Target, DUF2493 domain-containing protein: MKLIVAGGRDFVNTQVMITVLMDLVEKGKIDPNPELVCGMARGADMLAYSLWANNKMPIHNFPANWDKYGKSAGYRRNQEMGEFADAAVCFWDGKSKGTKHMIDIMNRLNKPVYVVRY

Starting nanobody, numbered sequentially along the chain: QLQLVESGGGLVQAGGSLRLSCTASGFTSAMGWFRQGPGKEREFVASILTRSGRTYYADSVKGRFTISRDNAKNTLYLQMNSLKSEDTAVYYCAALHPDPDDPNIITIYWGKGTRVTVSS

The two are predicted to dock like this:
């Protein structure tokens, strides 16, 4: 399973992320050994990156090309991630437009998205 | 609306023990404890998964604190041993539960907190 783990740039709680991910695994909502689909943003994205890297699990990086696309780079990267991944877990403060965009892409593609309001 | 009610806080001398309780008004698949000390940000203490009983701890409390759950009573516990002055904080119960307006959103619910004061 290719899993997006994304969220707010201010999300820094590794143990909350671990608890949520393991709860979803135990509910049978996500695979126990997913491959990370990472947007490389600060906060939730890089927290997940560190978690996957420390456990030597596969990571697929999707950096935004700010030099080529400017302000739209993050949205283009999110679309590419959504098309590549099977599901998403999004840590959302209820305000972040980038995280909302990722959620909306997954819903539009009819792919599972698990939103954690923090 | 899920409700969480903490109890068991109080004044205790350093080296002592205290047991916190938190009763949930409905089923939760994951629960935990956070704390906020004077002038500090709220920090993770411990969490437990209801189905497996799997637990996670902050490094600062490993070996001294034990999180547990009585599933029949919907009650979360935190056994705090070998207490130190730096454990002085308001302790908050937390739980994962579906949002009442959108069941596809998982919301973190918080209790009101219970105060623990560790004196030397």
């Amino acid at each position: 399973m290719k899993l997006i783990v994304a969220g707010g740039r201010d999300f820094v709680n590794t143990q909350v992320m671990i608890t949520v991910l393991m709860d979803l695994v135990e509910k049978g909502k996500i695979d126990p050994n997913p491959e990370l689909v990472c947007g490389m943003a600060r906060g939730a994205d890089m927290l997940a990156y560190s978690l996957w890297a420390n456990n030597k699990m596969p990571i697929h990086n999707f950096p935004a090309n700010w030099d080529k696309y400017g302000k739209s780079a993050g949205y283009r990267r999110n679309q590419e991630m959504g098309e590549f991944a099977d599901a998403a877990v999004c840590f959302w403060d209820g305000k972040s437009k980038g995280t909302k965009h990722m959620i909306d892409i997954m819903n539009r593609l009819n792919k599972p998205v698990y939103v954690v309001r923090y | 609306q899920l409700q969480l009610v903490e109890s068991g806080g109080g004044l205790v001398q350093a080296g002592g023990s205290l047991r916190l309780s938190c009763t949930a008004s409905g089923f939760t698949s994951a629960m935990g404890w956070f704390r906020q000390g004077p002038g500090k940000e709220r920090e993770f203490v411990a969490s437990i998964l209801t189905r497996s009983g799997r637990t996670y701890y902050a490094d600062s409390v490993k070996g001294r604190f034990t999180i547990s759950r009585d599933n029949a009573k919907n009650t979360l516990y935190l056994q705090m041993n070998s207490l130190k002055s730096e454990d002085t904080a308001v302790y908050y119960c937390a739980a994962l539960h579906p949002d009442p307006d959108d069941p596809n959103i998982i919301t973190i619910y918080w209790g009101k907190g219970t105060r623990v004061t560790v004196s030397s």

All structures and binding effects here are computed predictions, not measurements.

## Trial 1: positions 30 and 106

The binder's edits are alanine 30 to lysine and isoleucine 106 to alanine. Ala30 grazes target Thr19 and Asp23, while Ile106 pairs its backbone with target Val115 and Arg117 and rests against Val116.

The pair is expected to reduce affinity greatly, and the starting design remains the template, the best design so far. No reliable bound arrangement emerges. Crowding by lysine or lost hydrophobic packing could be responsible, but the two cannot be separated.

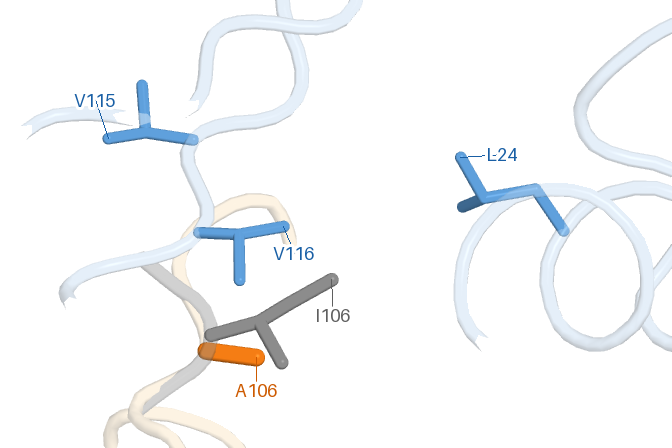
Binder isoleucine 106 to alanine, with the old side chain gray, the new one orange, and target Leu24, Val115 and Val116 blue. Each close-up shows one of several predicted models, with close polar atoms joined by dashes; the text follows the consensus of the predictions, so the two can differ.

## Trial 2: positions 51 and 108

This trial changes arginine 51 to glutamine and isoleucine 108 to alanine. Arg51 brushes target Glu26. Ile108 shares a backbone hydrogen bond with target Arg117 and leans on Tyr118.

Predicted affinity is about the same, so the template stays. Gln51 has no lasting contact, and Ala108 loses the packing but keeps the backbone bond. Gains and losses elsewhere in the interface may cancel out.

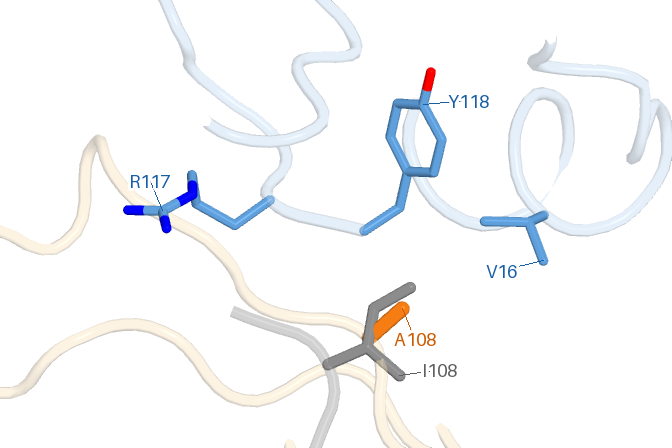
Binder isoleucine 108 to alanine, with target Val16, Arg117 and Tyr118.

## Trial 3: positions 30 and 97

The edits are alanine 30 to glycine and histidine 97 to arginine. Ala30 lightly meets target Thr19 and Asp23, and His97 has no consistent partner on the target.

By the model, this design is more likely to bind, and it becomes the template. Neither new residue holds a target contact. Elsewhere, binder Phe34, Leu96 and Thr107 gain packing against target Asn13, Thr19 and Arg117 respectively, while binder Ser29, Ser47 and Tyr56 lose contacts. The benefit may be indirect, through loop shape, and could come from either edit.

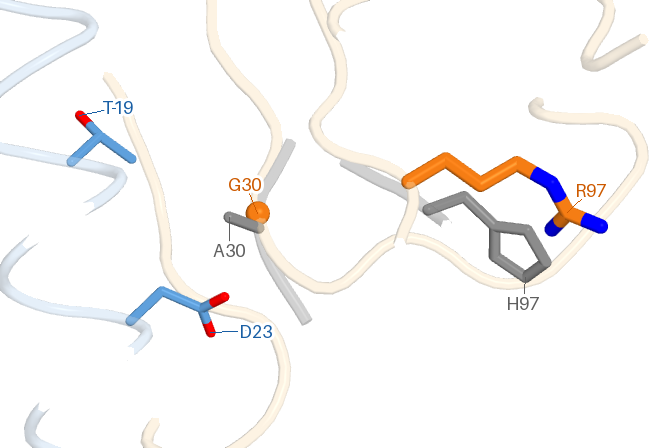
Binder alanine 30 to glycine and histidine 97 to arginine, with target Thr19 and Asp23.

## Trial 4: positions 29 and 108

Serine 29 to tyrosine is paired with isoleucine 108 to aspartate. Ser29 hydrogen-bonds to target Asp23. In this template, Ile108 sits against target Val16, Val116 and Tyr118 and bonds to the Arg117 backbone.

The model makes binding far less likely, and neither edit is kept. The complex is too uncertain to assign contacts. Placing a charge among hydrophobic side chains is plausibly costly, though the bulky tyrosine may also interfere.

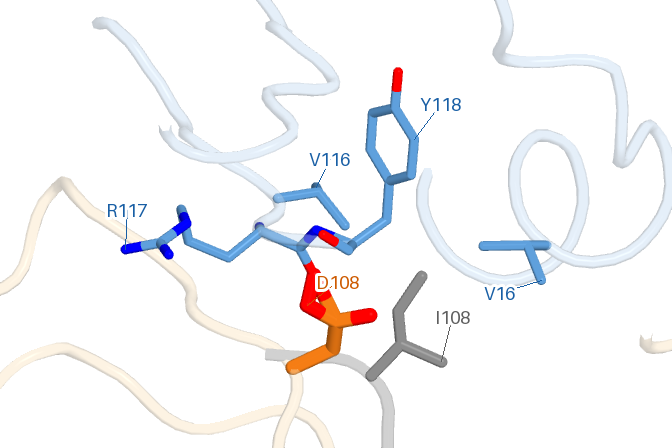
Binder isoleucine 108 to aspartate, with target Val16, Val116, Arg117 and Tyr118.

## Trial 5: positions 106 and 107

This trial combines isoleucine 106 to leucine with threonine 107 to asparagine. Ile106 makes backbone hydrogen bonds with target Val115 and Arg117, and Thr107 lies against that arginine.

A large drop in affinity is expected, so the template is unchanged. Leu106 keeps the backbone bonds and adds packing with target Val116, but Asn107 only skims target Arg117, and binder Ile108 loses target Val16. Both original residues are beta-branched, a shape that favors extended strands, so replacing them may destabilize the pairing.

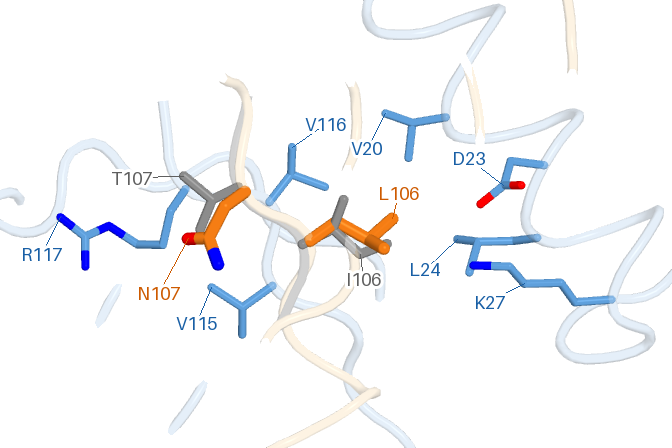
Binder isoleucine 106 to leucine and threonine 107 to asparagine, with target residues including Val115, Val116 and Arg117.

## Trial 6: position 51

The single edit is arginine 51 to tyrosine. Arg51 has only glancing contact with target Glu26 and Lys27.

Tyrosine is expected to reduce affinity and is not retained. Its ring does settle against target Lys27, but that contact may not repay the cost of fitting a rigid group here or removing a positive charge near Glu26.

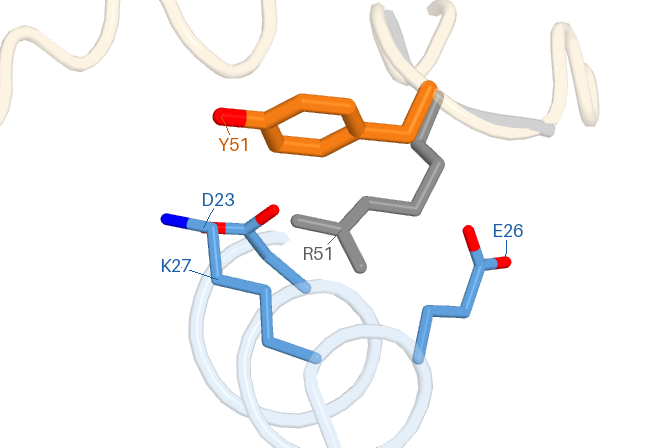
Binder arginine 51 to tyrosine, with target Asp23, Glu26 and Lys27.

## Trial 7: positions 29 and 47

The edits are serine 29 to asparagine and serine 47 to threonine. Ser29 hydrogen-bonds to target Asp23, and Ser47 just reaches target Thr19.

This variant is less likely to bind, by the model, and the template stands. Asn29 bonds to both target Asp23 and Lys27 and packs against Asp23, while Thr47 remains marginal. These added contacts do not explain the decline.

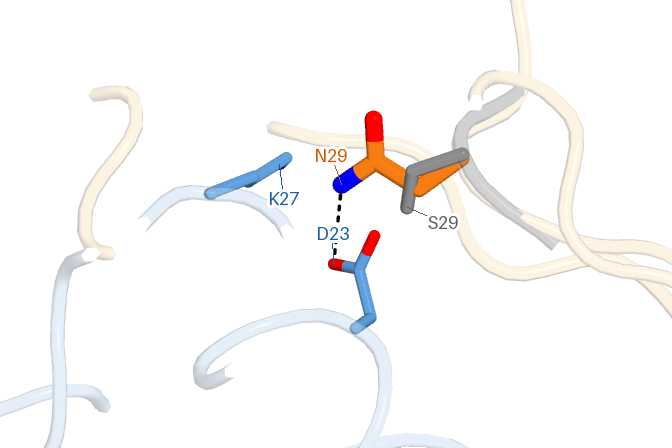
Binder serine 29 to asparagine, with target Asp23 and Lys27.

## Trial 8: positions 30 and 51

Glycine 30 to alanine, a return to the starting residue, comes with arginine 51 to glycine. Gly30 holds no target contact, and Arg51 brushes target Glu26 and Lys27.

Together they are expected to enhance affinity, and both join Arg97 in the template. Ala30 grazes target Thr19 and Gly51 grazes target Glu26, which gains a hydrogen bond from the backbone of binder Ser52. Glycine's flexibility may let the loop form that bond, although neither edit is tested alone.

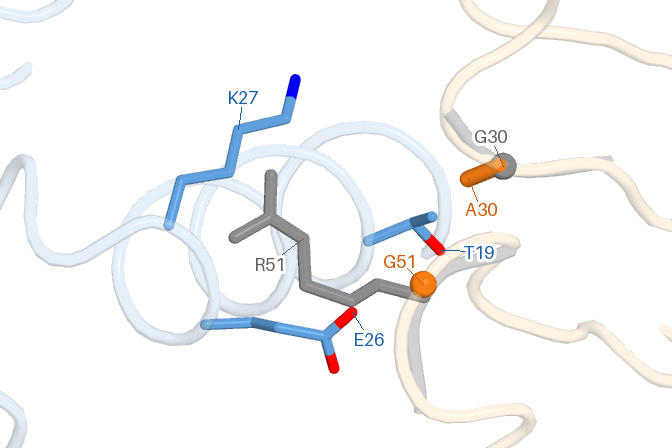
Binder arginine 51 to glycine and glycine 30 to alanine, with target Thr19, Glu26 and Lys27.

## Trial 9: positions 56 and 98

This trial changes tyrosine 56 to leucine and proline 98 to tryptophan. The old residues make faint contact with target Met22 and Lys27, respectively.

Expected affinity hardly moves, and neither edit carries forward. Leu56 nevertheless meets target Gln15 and Ile18, while Trp98 hydrogen-bonds to target Asp23 and lies against Leu24, Lys27, Lys29 and Tyr114. Binder Asn104 and Ile108 lose packing with target Tyr114 and Val16, which may offset the gains.

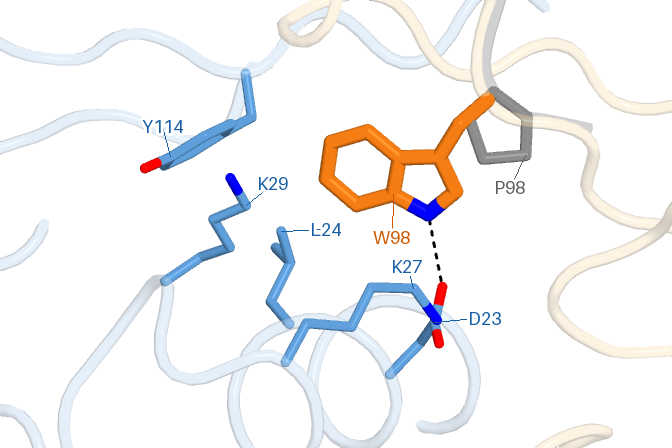
Binder proline 98 to tryptophan, with target Asp23, Leu24, Lys27, Lys29 and Tyr114.

## Trial 10: positions 29 and 51

The edits are serine 29 to glycine and glycine 51 to isoleucine. Ser29 bonds to target Asp23, and Gly51 lightly meets target Glu26.

By the model, binding becomes less likely, so the template stays. Ile51 packs against target Glu26 and Lys27 and bonds to Glu26 through its own backbone. Gly29 has no hydroxyl to offer target Asp23, a loss that may outweigh those additions.

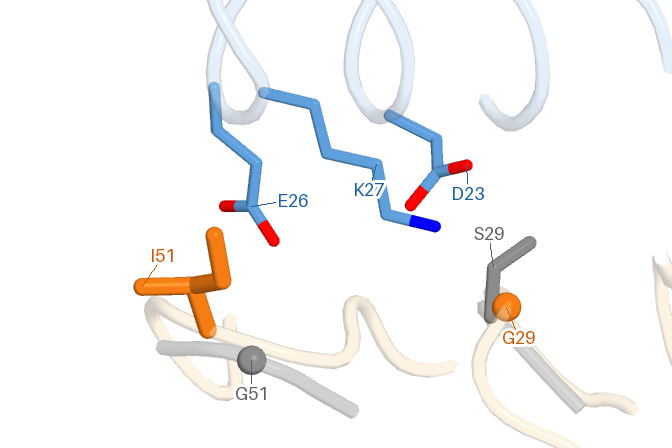
Binder glycine 51 to isoleucine and serine 29 to glycine, with target Asp23, Glu26 and Lys27.

## Trial 11: position 105

The single edit is isoleucine 105 to proline. Ile105 only skims target Val115 and Arg117.

Proline is expected to reduce affinity sharply and is discarded. It packs against both target residues, but neighboring binder Asn104 trades its backbone-to-backbone bond with target Val115 for other contacts with Val113 and Val115. Proline's ring restricts the backbone and probably distorts the strand pairing.

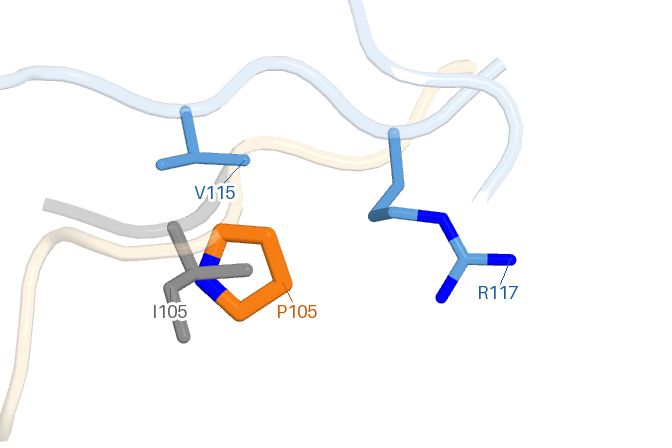
Binder isoleucine 105 to proline, with target Val115 and Arg117.

## Trial 12: positions 29 and 97

Serine 29 to glycine is paired with arginine 97 to proline. Ser29 hydrogen-bonds to target Asp23, while Arg97 has no lasting target contact.

The model rates this design less likely to bind, leaving the template as it is. Neither new residue engages the target consistently. The missing hydrogen bond is a likely cause, with any effect of proline unresolved.

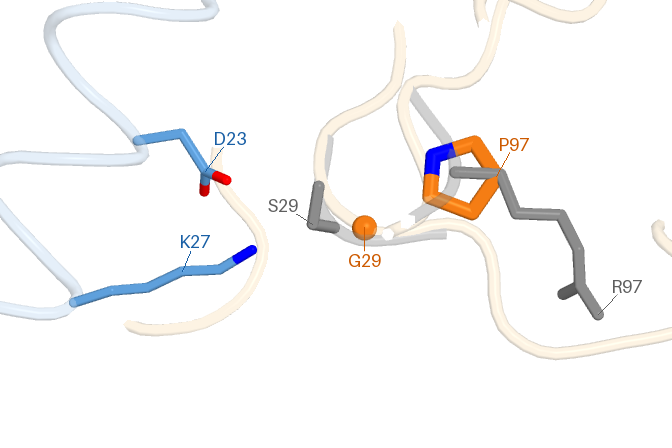
Binder serine 29 to glycine and arginine 97 to proline, with target Asp23 and Lys27.

## Trial 13: positions 29 and 107

This trial combines serine 29 to histidine with threonine 107 to tryptophan. Ser29 bonds to target Asp23, and Thr107 rests on target Arg117.

Lower affinity is expected, and both edits are dropped. His29 keeps the bond and adds packing with target Asp23 and Lys27, while Trp107 still meets target Arg117. The contacts reveal no cause, though either larger side chain could introduce strain.

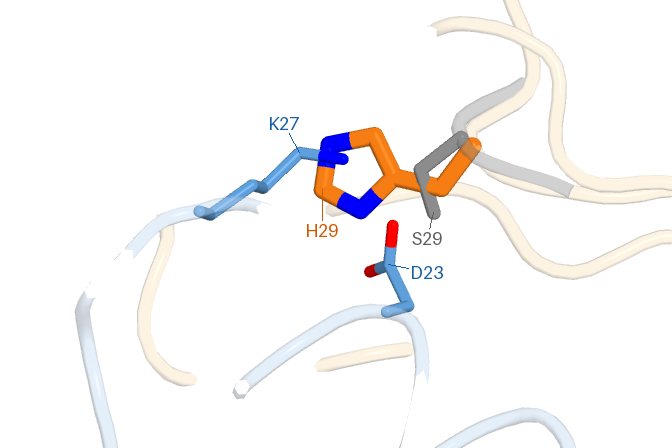
Binder serine 29 to histidine, with target Asp23 and Lys27.

## Trial 14: position 29

The only edit is serine 29 to glycine, at the residue that hydrogen-bonds to target Asp23.

It is expected to reduce affinity, so the template keeps serine. Gly29 holds no target contact, and binder Leu96 loses its packing with target Thr19. The hydroxyl probably helps secure the binder to the target's helix, and this edit alone could account for the declines in trials 10 and 12.

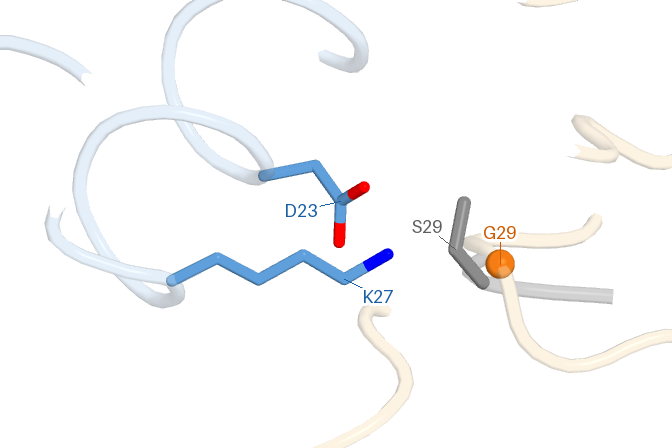
Binder serine 29 to glycine, with target Asp23 and Lys27.

## Trial 15: position 108

The single edit is isoleucine 108 to valine. Ile108 contacts target Val16, Val116 and Tyr118 and pairs with the Arg117 backbone.

The design is more likely to bind, by the model, and valine enters the template. Val108 keeps the backbone bond and the contact with target Tyr118 but gives up Val16 and Val116. The contacts alone do not explain the gain. A smaller side chain that is still hydrophobic and beta-branched may seat the strand more comfortably.

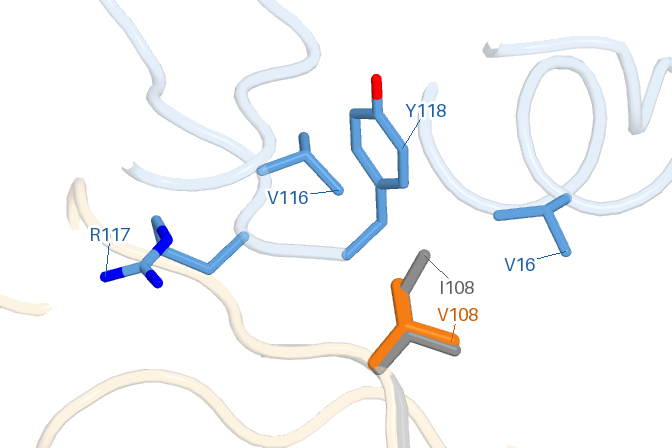
Binder isoleucine 108 to valine, with target Val16, Val116, Arg117 and Tyr118.

## Trial 16: positions 29 and 97

The edits are serine 29 to glycine and arginine 97 to aspartate. Ser29 bonds to target Asp23, and Arg97 has no regular target partner.

This pair is expected to reduce affinity greatly and is not kept. Neither replacement holds a target contact. The drop exceeds that for Gly29 alone on the previous template, suggesting an extra cost from aspartate, perhaps through loop shape or longer-range repulsion from target Asp23 and Glu26.

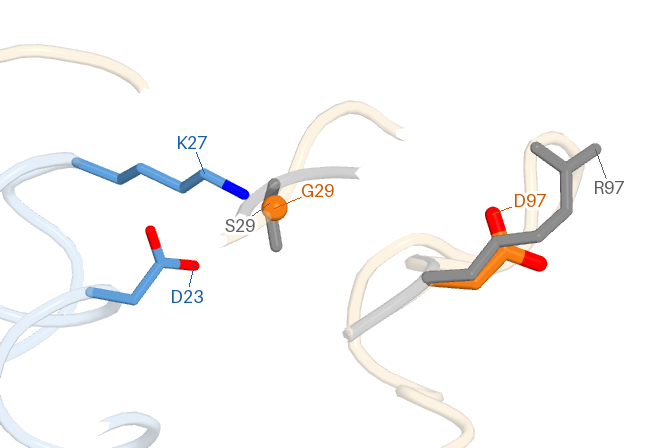
Binder serine 29 to glycine and arginine 97 to aspartate, with target Asp23 and Lys27.

## Trial 17: positions 104 and 105

This trial changes asparagine 104 to phenylalanine and isoleucine 105 to leucine. Asn104 leans on target Tyr114 and pairs with the Val115 backbone. Ile105 grazes target Val115 and Arg117.

By the model, binding is about as likely as before, and the template stands. Phe104 spreads across target Pro112, Val113 and Tyr114, and Leu105 packs against target Val115. The backbone bond survives, which may matter more here than added side-chain contact.

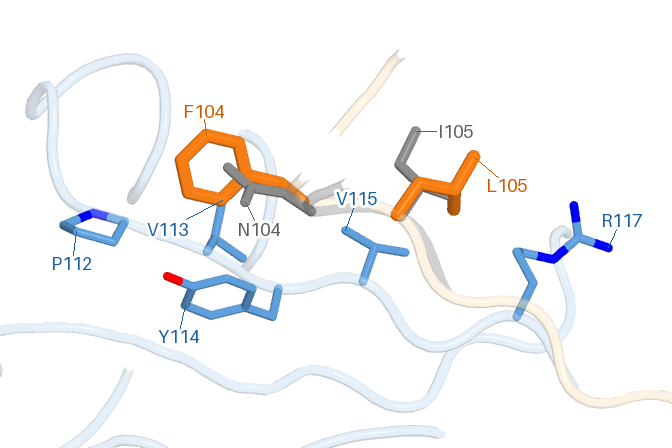
Binder asparagine 104 to phenylalanine and isoleucine 105 to leucine, with target Pro112, Val113, Tyr114, Val115 and Arg117.

## Trial 18: positions 29 and 108

Serine 29 to glycine comes with valine 108 to leucine. Ser29 hydrogen-bonds to target Asp23, while Val108 meets target Tyr118 and the Arg117 backbone.

Affinity is expected to fall, and neither edit is retained. Leu108 keeps valine's contacts and adds target Val16, but Gly29 loses the hydrogen bond, and binder Leu49 loses packing with target Met22 and Asp23. Glycine could account for the decline, so leucine's own effect is unclear.

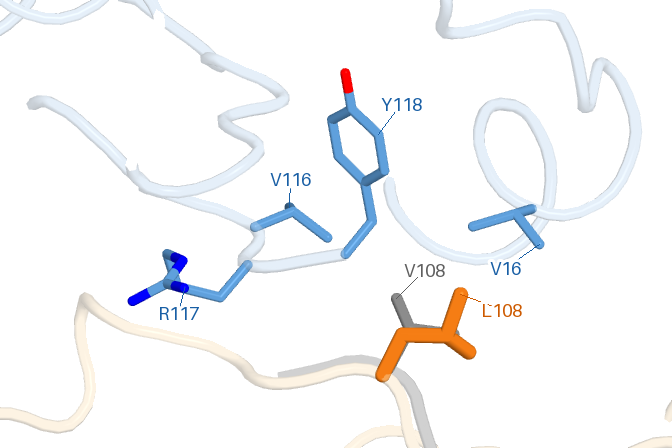
Binder valine 108 to leucine, with target Val16, Val116, Arg117 and Tyr118.

## The resulting design

The best design overall is the template from trial 15: QLQLVESGGGLVQAGGSLRLSCTASGFTSAMGWFRQGPGKEREFVASILTGSGRTYYADSVKGRFTISRDNAKNTLYLQMNSLKSEDTAVYYCAALRPDPDDPNIITVYWGKGTRVTVSS

It differs from the start by arginine 51 to glycine, histidine 97 to arginine and isoleucine 108 to valine. Together these are expected to enhance affinity greatly, and the interface is modelled with confidence.

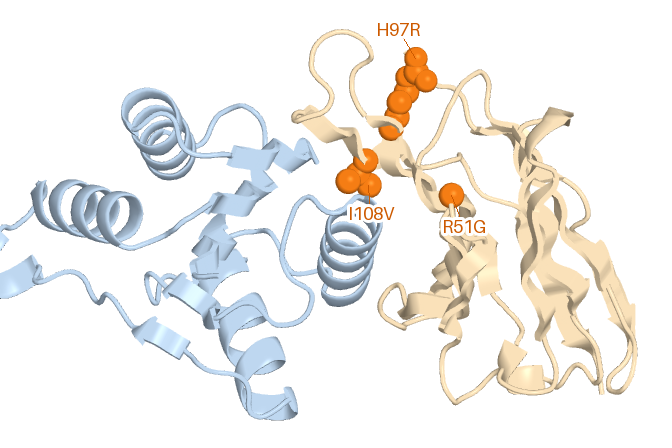
The final complex, with the target pale blue, the binder pale orange, and side chains that differ from the start as orange spheres.

## What the predictions favor

Along the target's strand, the predictions favor backbone pairing of binder Asn104, Ile106 and Val108 with target Val115 and Arg117. Beta-branched residues appear to suit binder positions 106 to 108, with valine against target Tyr118 the only improvement isolated to one edit. Binder positions 104 and 105 tolerate phenylalanine and leucine together.

Along the target's helix, they favor a small hydrogen-bond donor, binder Ser29, facing target Asp23. Every design replacing it fares worse in the model, though usually alongside another edit. Binder Ser52 bonds to target Glu26, perhaps helped by a flexible Gly51. Hydrophobic binder residues supply the packing: Phe34 and Phe44 at target Gln15, Leu96 at target Thr19 and Val20, and Leu49 at target Met22, Asp23 and Glu26.

In the binder, the predictions argue against Gly29, Tyr51 and especially Pro105. Paired edits also cast doubt on aspartate at 97 or 108 and on replacing Ile106. Extra contacts alone are a poor guide, and the favored designs preserve both the strand pairing and the serine bonds to the helix.